Side-chain requirements of a minibinder against Ferredoxin-4

The surface that the binder covers on Ferredoxin-4 (Ferredoxin IV), from an unclassified member of Candidatus Peregrinibacteria, has two parts. One is a loop rich in cysteine and serine, and the other is a helical stretch that mixes hydrophobic and charged side chains. The binder is a helical protein of 81 residues. All structures and binding effects described here are computed, coming from the evaluation of modelled interfaces rather than from experiment.

The target sequence is: MPKITNKTTGAGAECAAGVSFREVAQSQNLDIPFGCESGICSTCLIHIRSGAENLNPKTEQEEFTLEAREAGPEVRLGCQCIVNGDIEFEQ

The starting binder sequence is: GPEDVKFLKFIIKNMSEIIPTPEEEEKYLRFFKLFKDFREKNLSSDKLKELQELVKGKEKLSREELNEVVDAAIKILEEAQ

Folding the sequences together gives this model.
């Protein structure tokens, strides 16, 4: 089973492949804030430290928002992420 | 061109700094669809100038200003269709 690890807090969760990062983070209390689900806001911004290839590609809106905020290539919006394998991230 | 990208980035940055209500989110998504169509089909310089005037001289928008700008931009873009 995929495991997602918050390196900031040390918290981890296991989930089925293809599950929304937001759903896992909220259901397993990973303490990640979420505002919208469309990638318009940046409330759920995270830094992927390993396993970026295990996430879906950035969505079109996600890319616009991250470019406008001048975010680095390792940055994702958690509400846009689908988890297909192990990842490690920081807040 | 560079001026439409500059306008879009300014709007997106301001949107990214708030948590939109469901109604605001729907409106913002409509704006993006209309703006994408405008860029692909009818990048009128007159309409782009109208859009730029909405934010002229502003470094940041309050939530209220953002919603007013987006409402006006949607009207301009609907006229450009």
């Amino acid at each position: 089973m995929p495991k997602i690890t918050n390196k900031t807090t040390g918290a981890g969760a296991e989930c089925a492949a293809g599950v929304s990062f937001r759903e896992v983070a909220q259901s397993q209390n990973l303490d990640i804030p979420f505002g919208c689900e469309s990638g318009i806001c940046s409330t759920c911004l995270i830094h992927i430290r390993s396993g970026a290839e295990n996430l879906n590609p950035k969505t079109e809106q996600e890319e616009f928002t991250l470019e406008a905020r001048e975010a680095g290539p390792e940055v994702r919006l958690g509400c846009q992420c689908i988890v297909n394998g192990d990842i490690e991230f920081e807040q | 061109g560079p001026e439409d990208v500059k306008f879009l980035k300014f709007i997106i940055k301001n949107m990214s700094e708030i948590i939109p209500t469901p109604e605001e989110e729907e409106k913002y998504l409509r704006f993006f669809k209309l703006f994408k169509d405008f860029r692909e089909k009818n990048l009128s310089s007159d309409k782009l100038k109208e859009l730029q005037e909405l934010v002229k001289g502003k470094e940041k928008l309050s939530r209220e200003e953002l919603n007013e700008v987006v409402d006006a931009a949607i009207k301009i873009l609907e006229e450009a269709q």

In the starting model, the binder's first helix lays Ile12 against target Phe64, Thr65 and Ala68, and Met15 against Ile40, while Ser16 hydrogen-bonds to Ser42 and Arg69. In the binder loop that follows, Ile19 and Pro20 rest on target Gly35 and Cys36. The second helix hydrogen-bonds to target Ser38 through Glu25, surrounds Ile40 with Tyr28, Leu29 and Phe32, and forms a salt bridge from Lys36 to Glu60. Each step makes one or two substitutions in the running best, the most favorable design up to that point, and is compared with it.

With the starting design as the baseline, F32M greatly raises predicted affinity for the target. In the binder's second helix, Phe32 lies against target Ile40 and Gln61, whereas Met32 lies against Gln61 and Phe64. Methionine remains hydrophobic but is slender and flexible, so it probably fits between the target's loop and helix more easily than a rigid ring does. The substitution is carried forward.

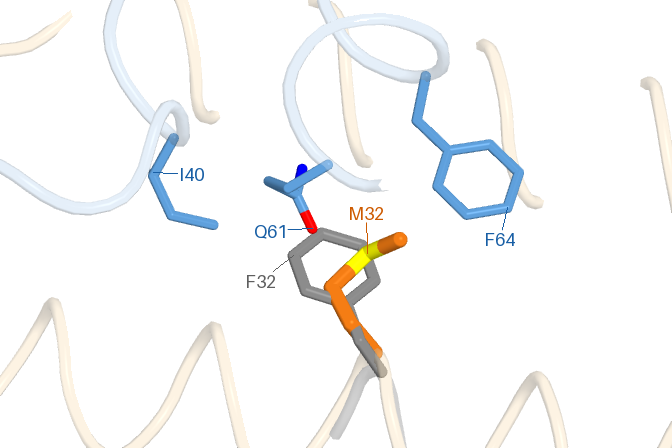
F32M beside target Ile40, Gln61 and Phe64, with the old side chain in gray, the new one in orange and the target's residues in blue. Here and below, any dashes link polar atoms that lie close in one sampled model; the text goes by what most predictions agree on, which may be fewer bonds.

The pair Q52R and E68K is a predicted gain for binding. These positions, in the binder's third and fourth helices, make no lasting contact with the target in either form. The interface nevertheless shifts: binder Lys13 meets target Ala68, and Glu25 and Met32 meet Ile40, while Ile12 leaves Phe64 and Thr65 and Met15 draws back from Ile40. Added positive charge may suit a site bearing glutamates, but the effect appears indirect and cannot be assigned to either substitution. Both join the running best.

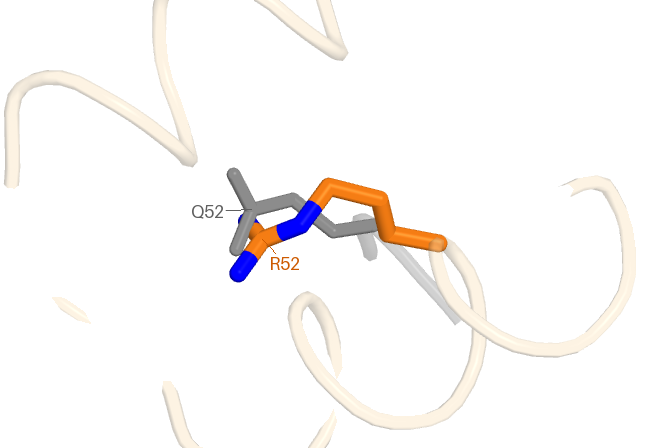
Q52R, with the old binder laid onto the new pose and no target residue near enough to be drawn.

E50K, in the third helix, weakens predicted affinity. Neither side chain engages the target, yet in the new model binder Lys9 loses its salt bridge to target Glu67 and Glu25 leaves Ile40. Binder Leu8 gains contact with Phe64, and Ile12 with Phe64 and Thr65, apparently without compensating. The lost bridge may account for the result, and extra positive charge is evidently not a general benefit. Glu50 stays.

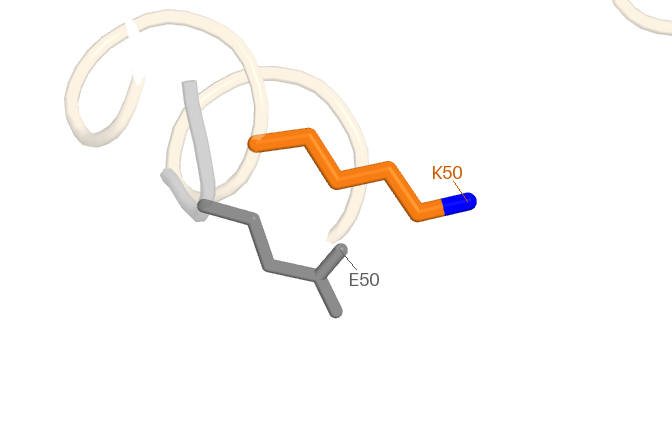
E50K, with the old binder superposed on the new pose and no target residue within drawing range.

After I18Y, the binder is expected to hold the target about as tightly as the running best does. This loop position only grazes target Cys41, as isoleucine or as tyrosine, so the ring probably finds little surface to bury. A salt bridge from binder Glu17 to target Arg69 and a contact from Pro20 to Ile40 appear without evident benefit, and the substitution is not kept.

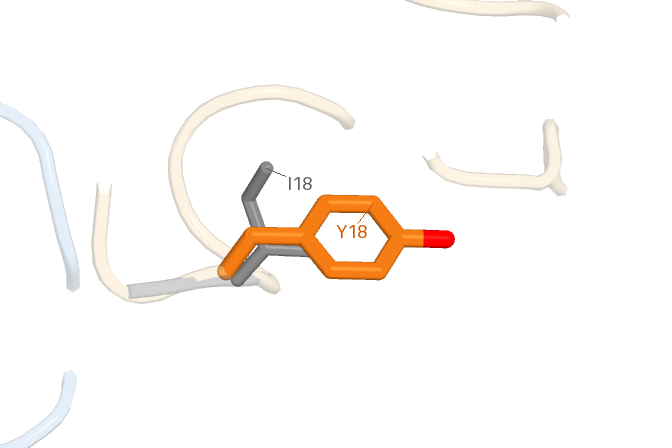
I18Y, with no target residue close enough to be shown.

The model suggests that E3G leaves affinity about where it was. Position 3 lies at the start of the first helix and has no persistent contact with the target. Glycine tends to destabilize helices, but it presumably costs little so near the end of the chain. The running best is unchanged.

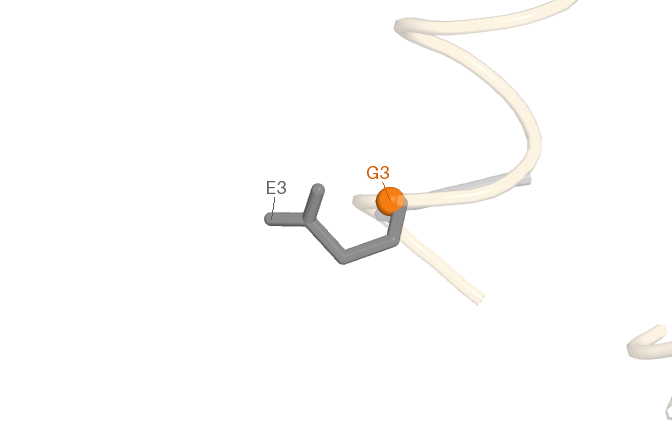
E3G, with no target residue near enough to appear.

Against the same baseline, I18Y together with L54K keeps predicted affinity roughly level. Tyr18 again only brushes target Cys41, and the bridge from binder Glu17 to target Arg69 recurs. Position 54, in the third helix, stays clear of the target as leucine or lysine. Since I18Y alone is neutral, the lysine seems to add little, and neither is adopted.

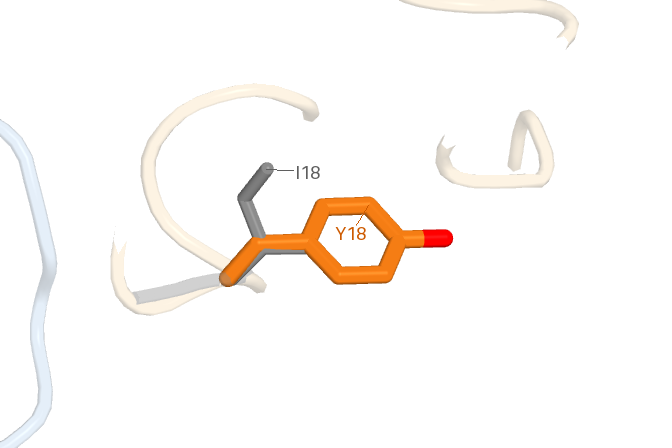
I18Y in the design that also carries L54K, with no target residue in range.

The combination of S16W and I19F is a large predicted loss for binding. In the running best, binder Ser16 hydrogen-bonds to target Ser42, partly backbone to backbone, and to Arg69, while Ile19 rests on Gly35. The variant cannot be placed reliably on the target, so its contacts are unknown. Backbone hydrogen bonds require a close approach, which bulky rings could plausibly prevent, although the step does not separate the two substitutions. Both are discarded.

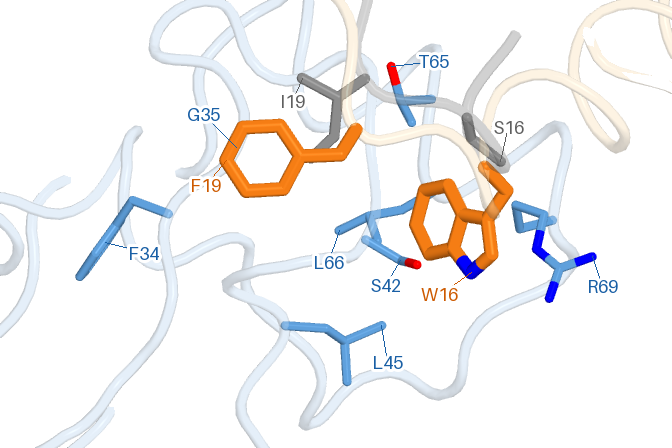
S16W and I19F with target Phe34, Gly35, Ser42, Leu45, Thr65, Leu66 and Arg69.

E59K leaves computed affinity essentially as it is. The residue sits in a binder loop away from the interface, and neither glutamate nor lysine has a regular partner on the target. Reversing a charge here appears to matter little, and Glu59 remains.

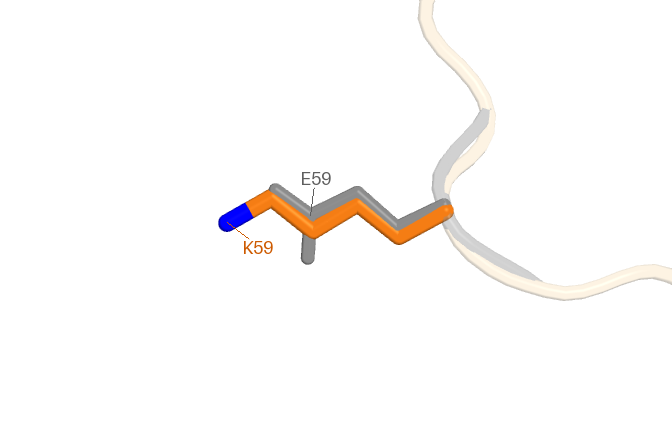
E59K, with no target residue close enough to be drawn.

With M15S and E25S, the binder is predicted to hold the target far more loosely than the running best does. Binder Glu25 hydrogen-bonds to target Ser38 and lies against Ser38 and Ile40, whereas Ser25 only skims Cys36 and Ile40. Position 15 is marginally in touch with Ile40 and Cys41 in both forms. Elsewhere, binder Ile19 leaves Gly35, and Phe35 and Lys36 leave Phe64, though Ile12 regains Phe64 and Thr65. Shortening both side chains may remove support for the surrounding interface, and the pair is rejected.

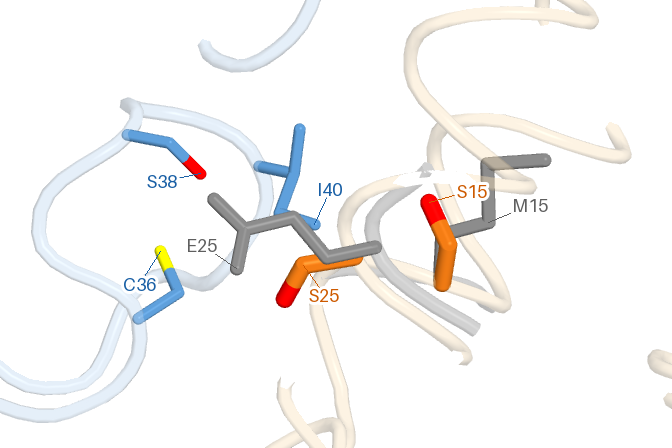
E25S and M15S near target Cys36, Ser38 and Ile40.

The model suggests that K9R with K13N leaves affinity lower than before. In the first helix, Arg9 preserves the salt bridge that Lys9 makes with target Glu67, and Asn13 keeps the contact with Ala68 while adding Arg69. Binder Met32 moves from Ile40 to Phe64. These contacts do not clearly explain the decline, although asparagine is less favorable in helices than lysine and removes a positive charge. Both lysines are retained.

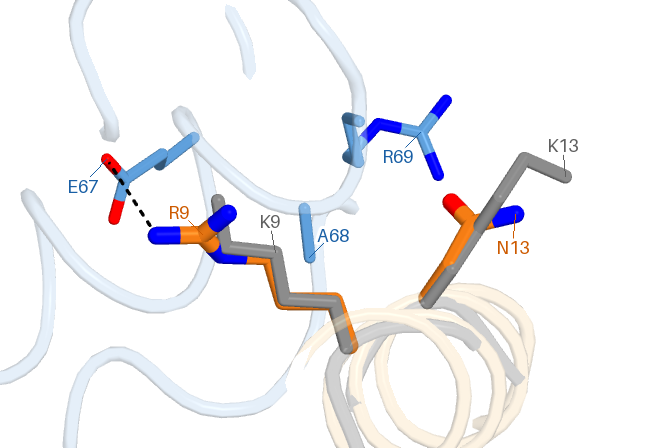
K9R and K13N with target Glu67, Ala68 and Arg69.

Relative to the running best, E25T keeps predicted affinity near baseline. Threonine gives up the hydrogen bond to target Ser38 but still lies against Ile40, and binder Ile12 and Met32 pick up contact with Phe64. The hydrogen bond therefore seems dispensable, and its loss alone is unlikely to explain the result with M15S and E25S. Glu25 stays in place.

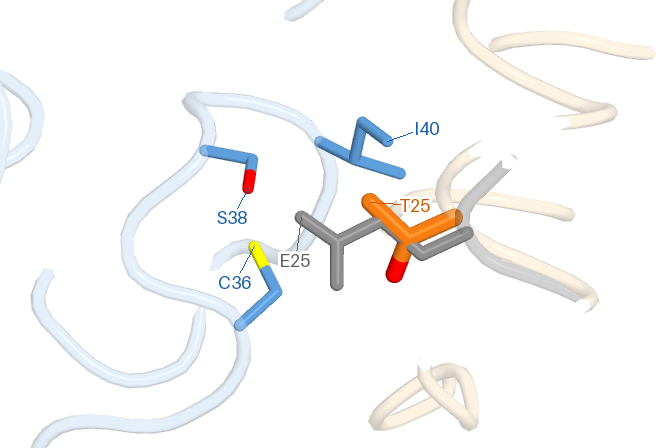
E25T beside target Cys36, Ser38 and Ile40.

K36Y is a predicted loss for binding. From the second helix, Lys36 lies against target Glu60 and Phe64 and forms a salt bridge with the glutamate. Tyrosine keeps only the Phe64 contact, which suggests that an aromatic neighbor for that ring does not make up for the missing charge pair. It is not carried forward.

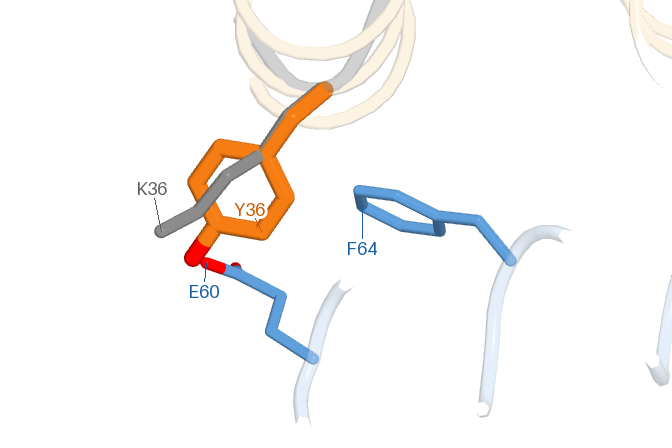
K36Y with target Glu60 and Phe64.

K36E sharply weakens predicted affinity. Glutamate also keeps the contact with target Phe64, but it puts a negative charge next to Glu60. The order of lysine, then tyrosine, then glutamate is what would follow from attraction being first removed and then turned into repulsion. Lys36 is retained.

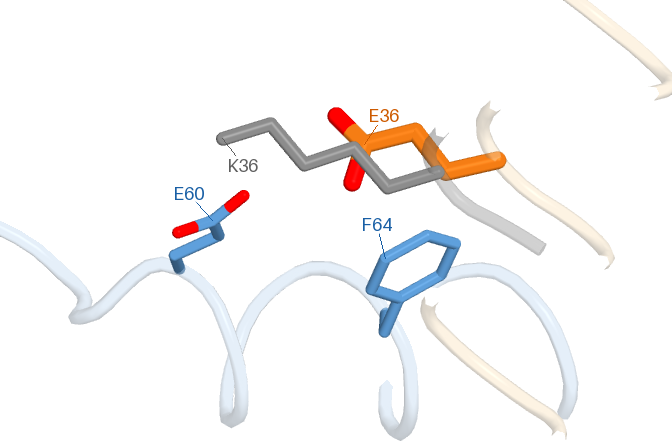
K36E with target Glu60 and Phe64.

After M32F and R52Q, which restore two starting residues, the binder is expected to grip the target much more loosely than the running best does. Phe32 touches target Gln61 but lacks the Ile40 contact of Met32, while position 52 remains remote. Binder Ile12 and Met15 recover their starting contacts, whereas Lys13 leaves Ala68, Glu25 leaves Ile40 and Phe35 leaves Phe64. Because F32M alone gives a large predicted gain, its reversal is the likelier cause, though R52Q may contribute. Neither reversion is kept.

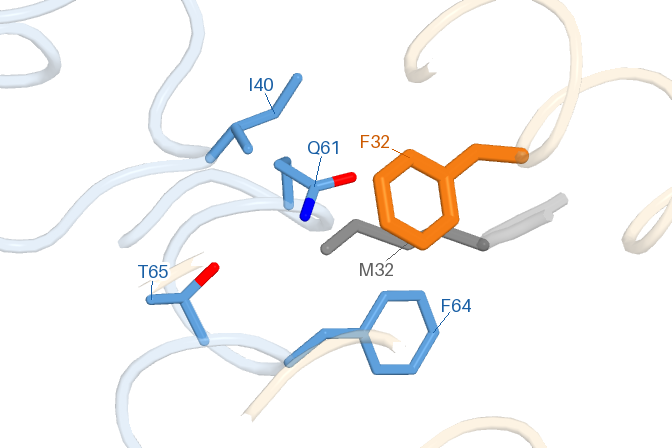
M32F among target Ile40, Gln61, Phe64 and Thr65.

According to the model, E25M leaves affinity much where it was. Like threonine, methionine loses the hydrogen bond to target Ser38 and maintains contact with Ile40, and binder Met32 again reaches Phe64. Covering Ile40 is what the tolerated residues at position 25 have in common, and it may matter more than their polarity. The running best stands.

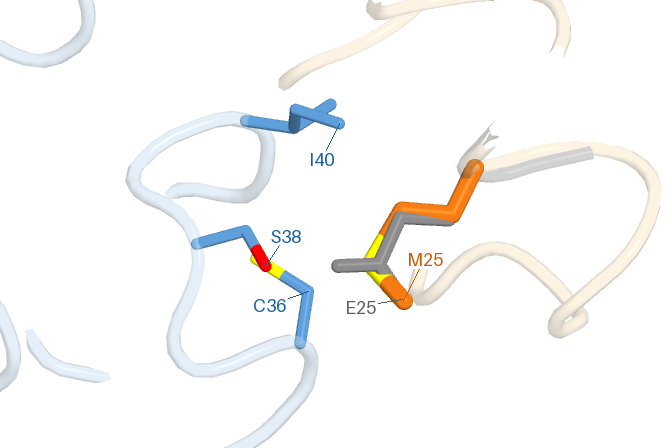
E25M beside target Cys36, Ser38 and Ile40.

Compared with the running best, I18F holds predicted affinity at about baseline. Phenylalanine, like tyrosine, makes only glancing contact with target Cys41 and is accompanied by the bridge from binder Glu17 to target Arg69. The position appears to accept a ring without profiting from it, and Ile18 remains.

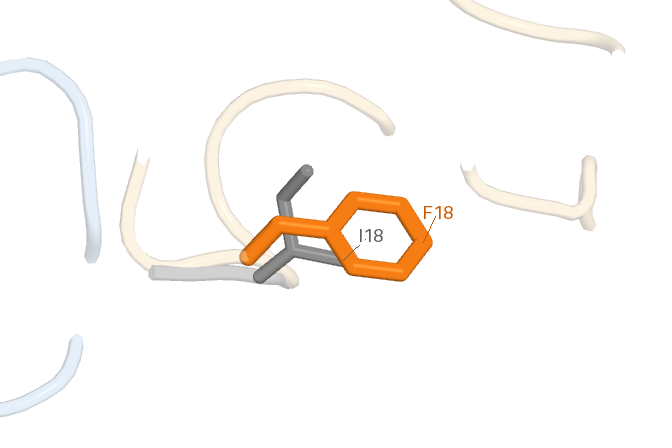
I18F, with no target residue near enough to be shown.

P20W is a large predicted loss for binding. Binder Pro20 sits against target Cys36, and with tryptophan no dependable bound arrangement emerges. Proline is compact and restricts the backbone, so the substitution may both crowd the target loop and alter the binder's turn into its second helix. It is discarded.

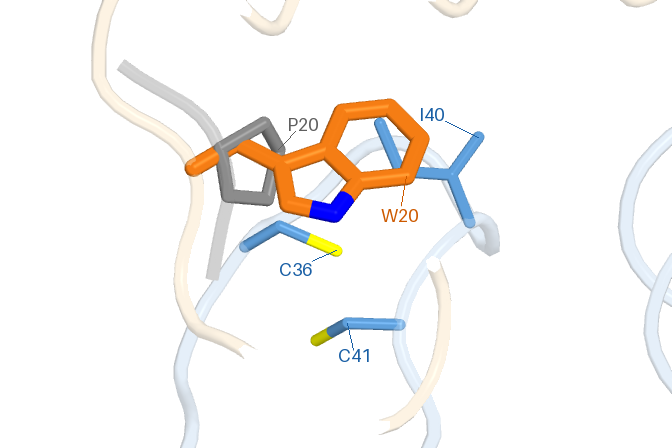
P20W with target Cys36, Ile40 and Cys41.

M15L with P20V greatly weakens predicted affinity. Val20 lies against target Ile40 in place of Cys36, and Leu15 has only a faint contact with Ile40 and none with Cys41. Binder Ile19 loses Gly35 and Glu25 loses Ile40, although Glu17 bridges to Arg69. Together with P20W, this suggests that proline positions the binder loop. However, both variants that replace Met15 also fare badly, so its role remains open. The pair is not adopted.

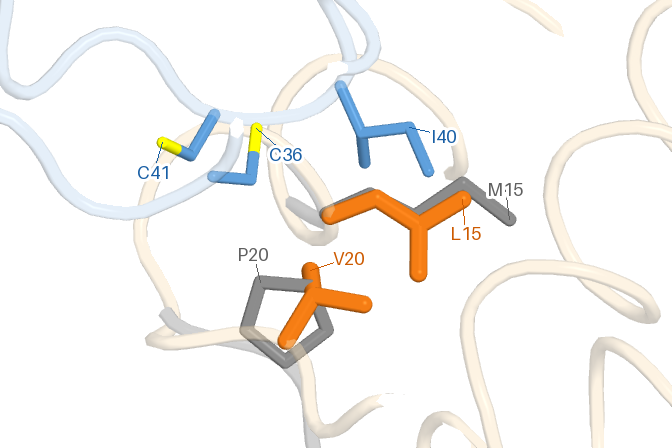
P20V and M15L with target Cys36, Ile40 and Cys41.

The best design overall is the one reached at the second step, carrying F32M, Q52R and E68K. It is predicted to bind far better than the starting design, and its interface is modelled with confidence.

Its sequence is: GPEDVKFLKFIIKNMSEIIPTPEEEEKYLRFMKLFKDFREKNLSSDKLKELRELVKGKEKLSREELNKVVDAAIKILEEAQ

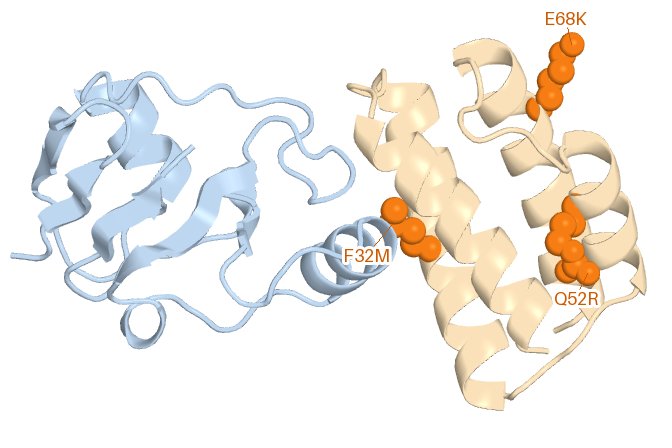
The whole final complex, with the target in pale blue, the binder in pale orange and the side chains that differ from the start as orange spheres.

The predictions favor a binder that combines close, largely hydrophobic packing with well-placed positive charge. The clearest preferences are for flexible methionine over phenylalanine at binder position 32, next to target Ile40 and Gln61, for lysine at position 36, opposite Glu60, and for proline at position 20, against Cys36. The favored design also has small, polar Ser16 at target Ser42 and Arg69, and Ile19 at Gly35, though these are tested only together. Binder Tyr28 and Leu29 cover Ile40, Phe35 meets Phe64, Ile12 and Lys13 meet Ala68, and Lys9 and Arg39 pair with Glu67. Position 25 accepts glutamate, threonine or methionine, each of which reaches Ile40, and position 18 tolerates aromatic residues.

The predictions argue against negative charge or loss of the lysine beside target Glu60, against replacing Pro20, against bulky rings at positions 16 and 19 together, and against shortening positions 15 and 25 together. Met15 is safest left in place. Positive charge away from the interface is favored only case by case, being helpful at positions 52 and 68 jointly, neutral at 59 and detrimental at 50.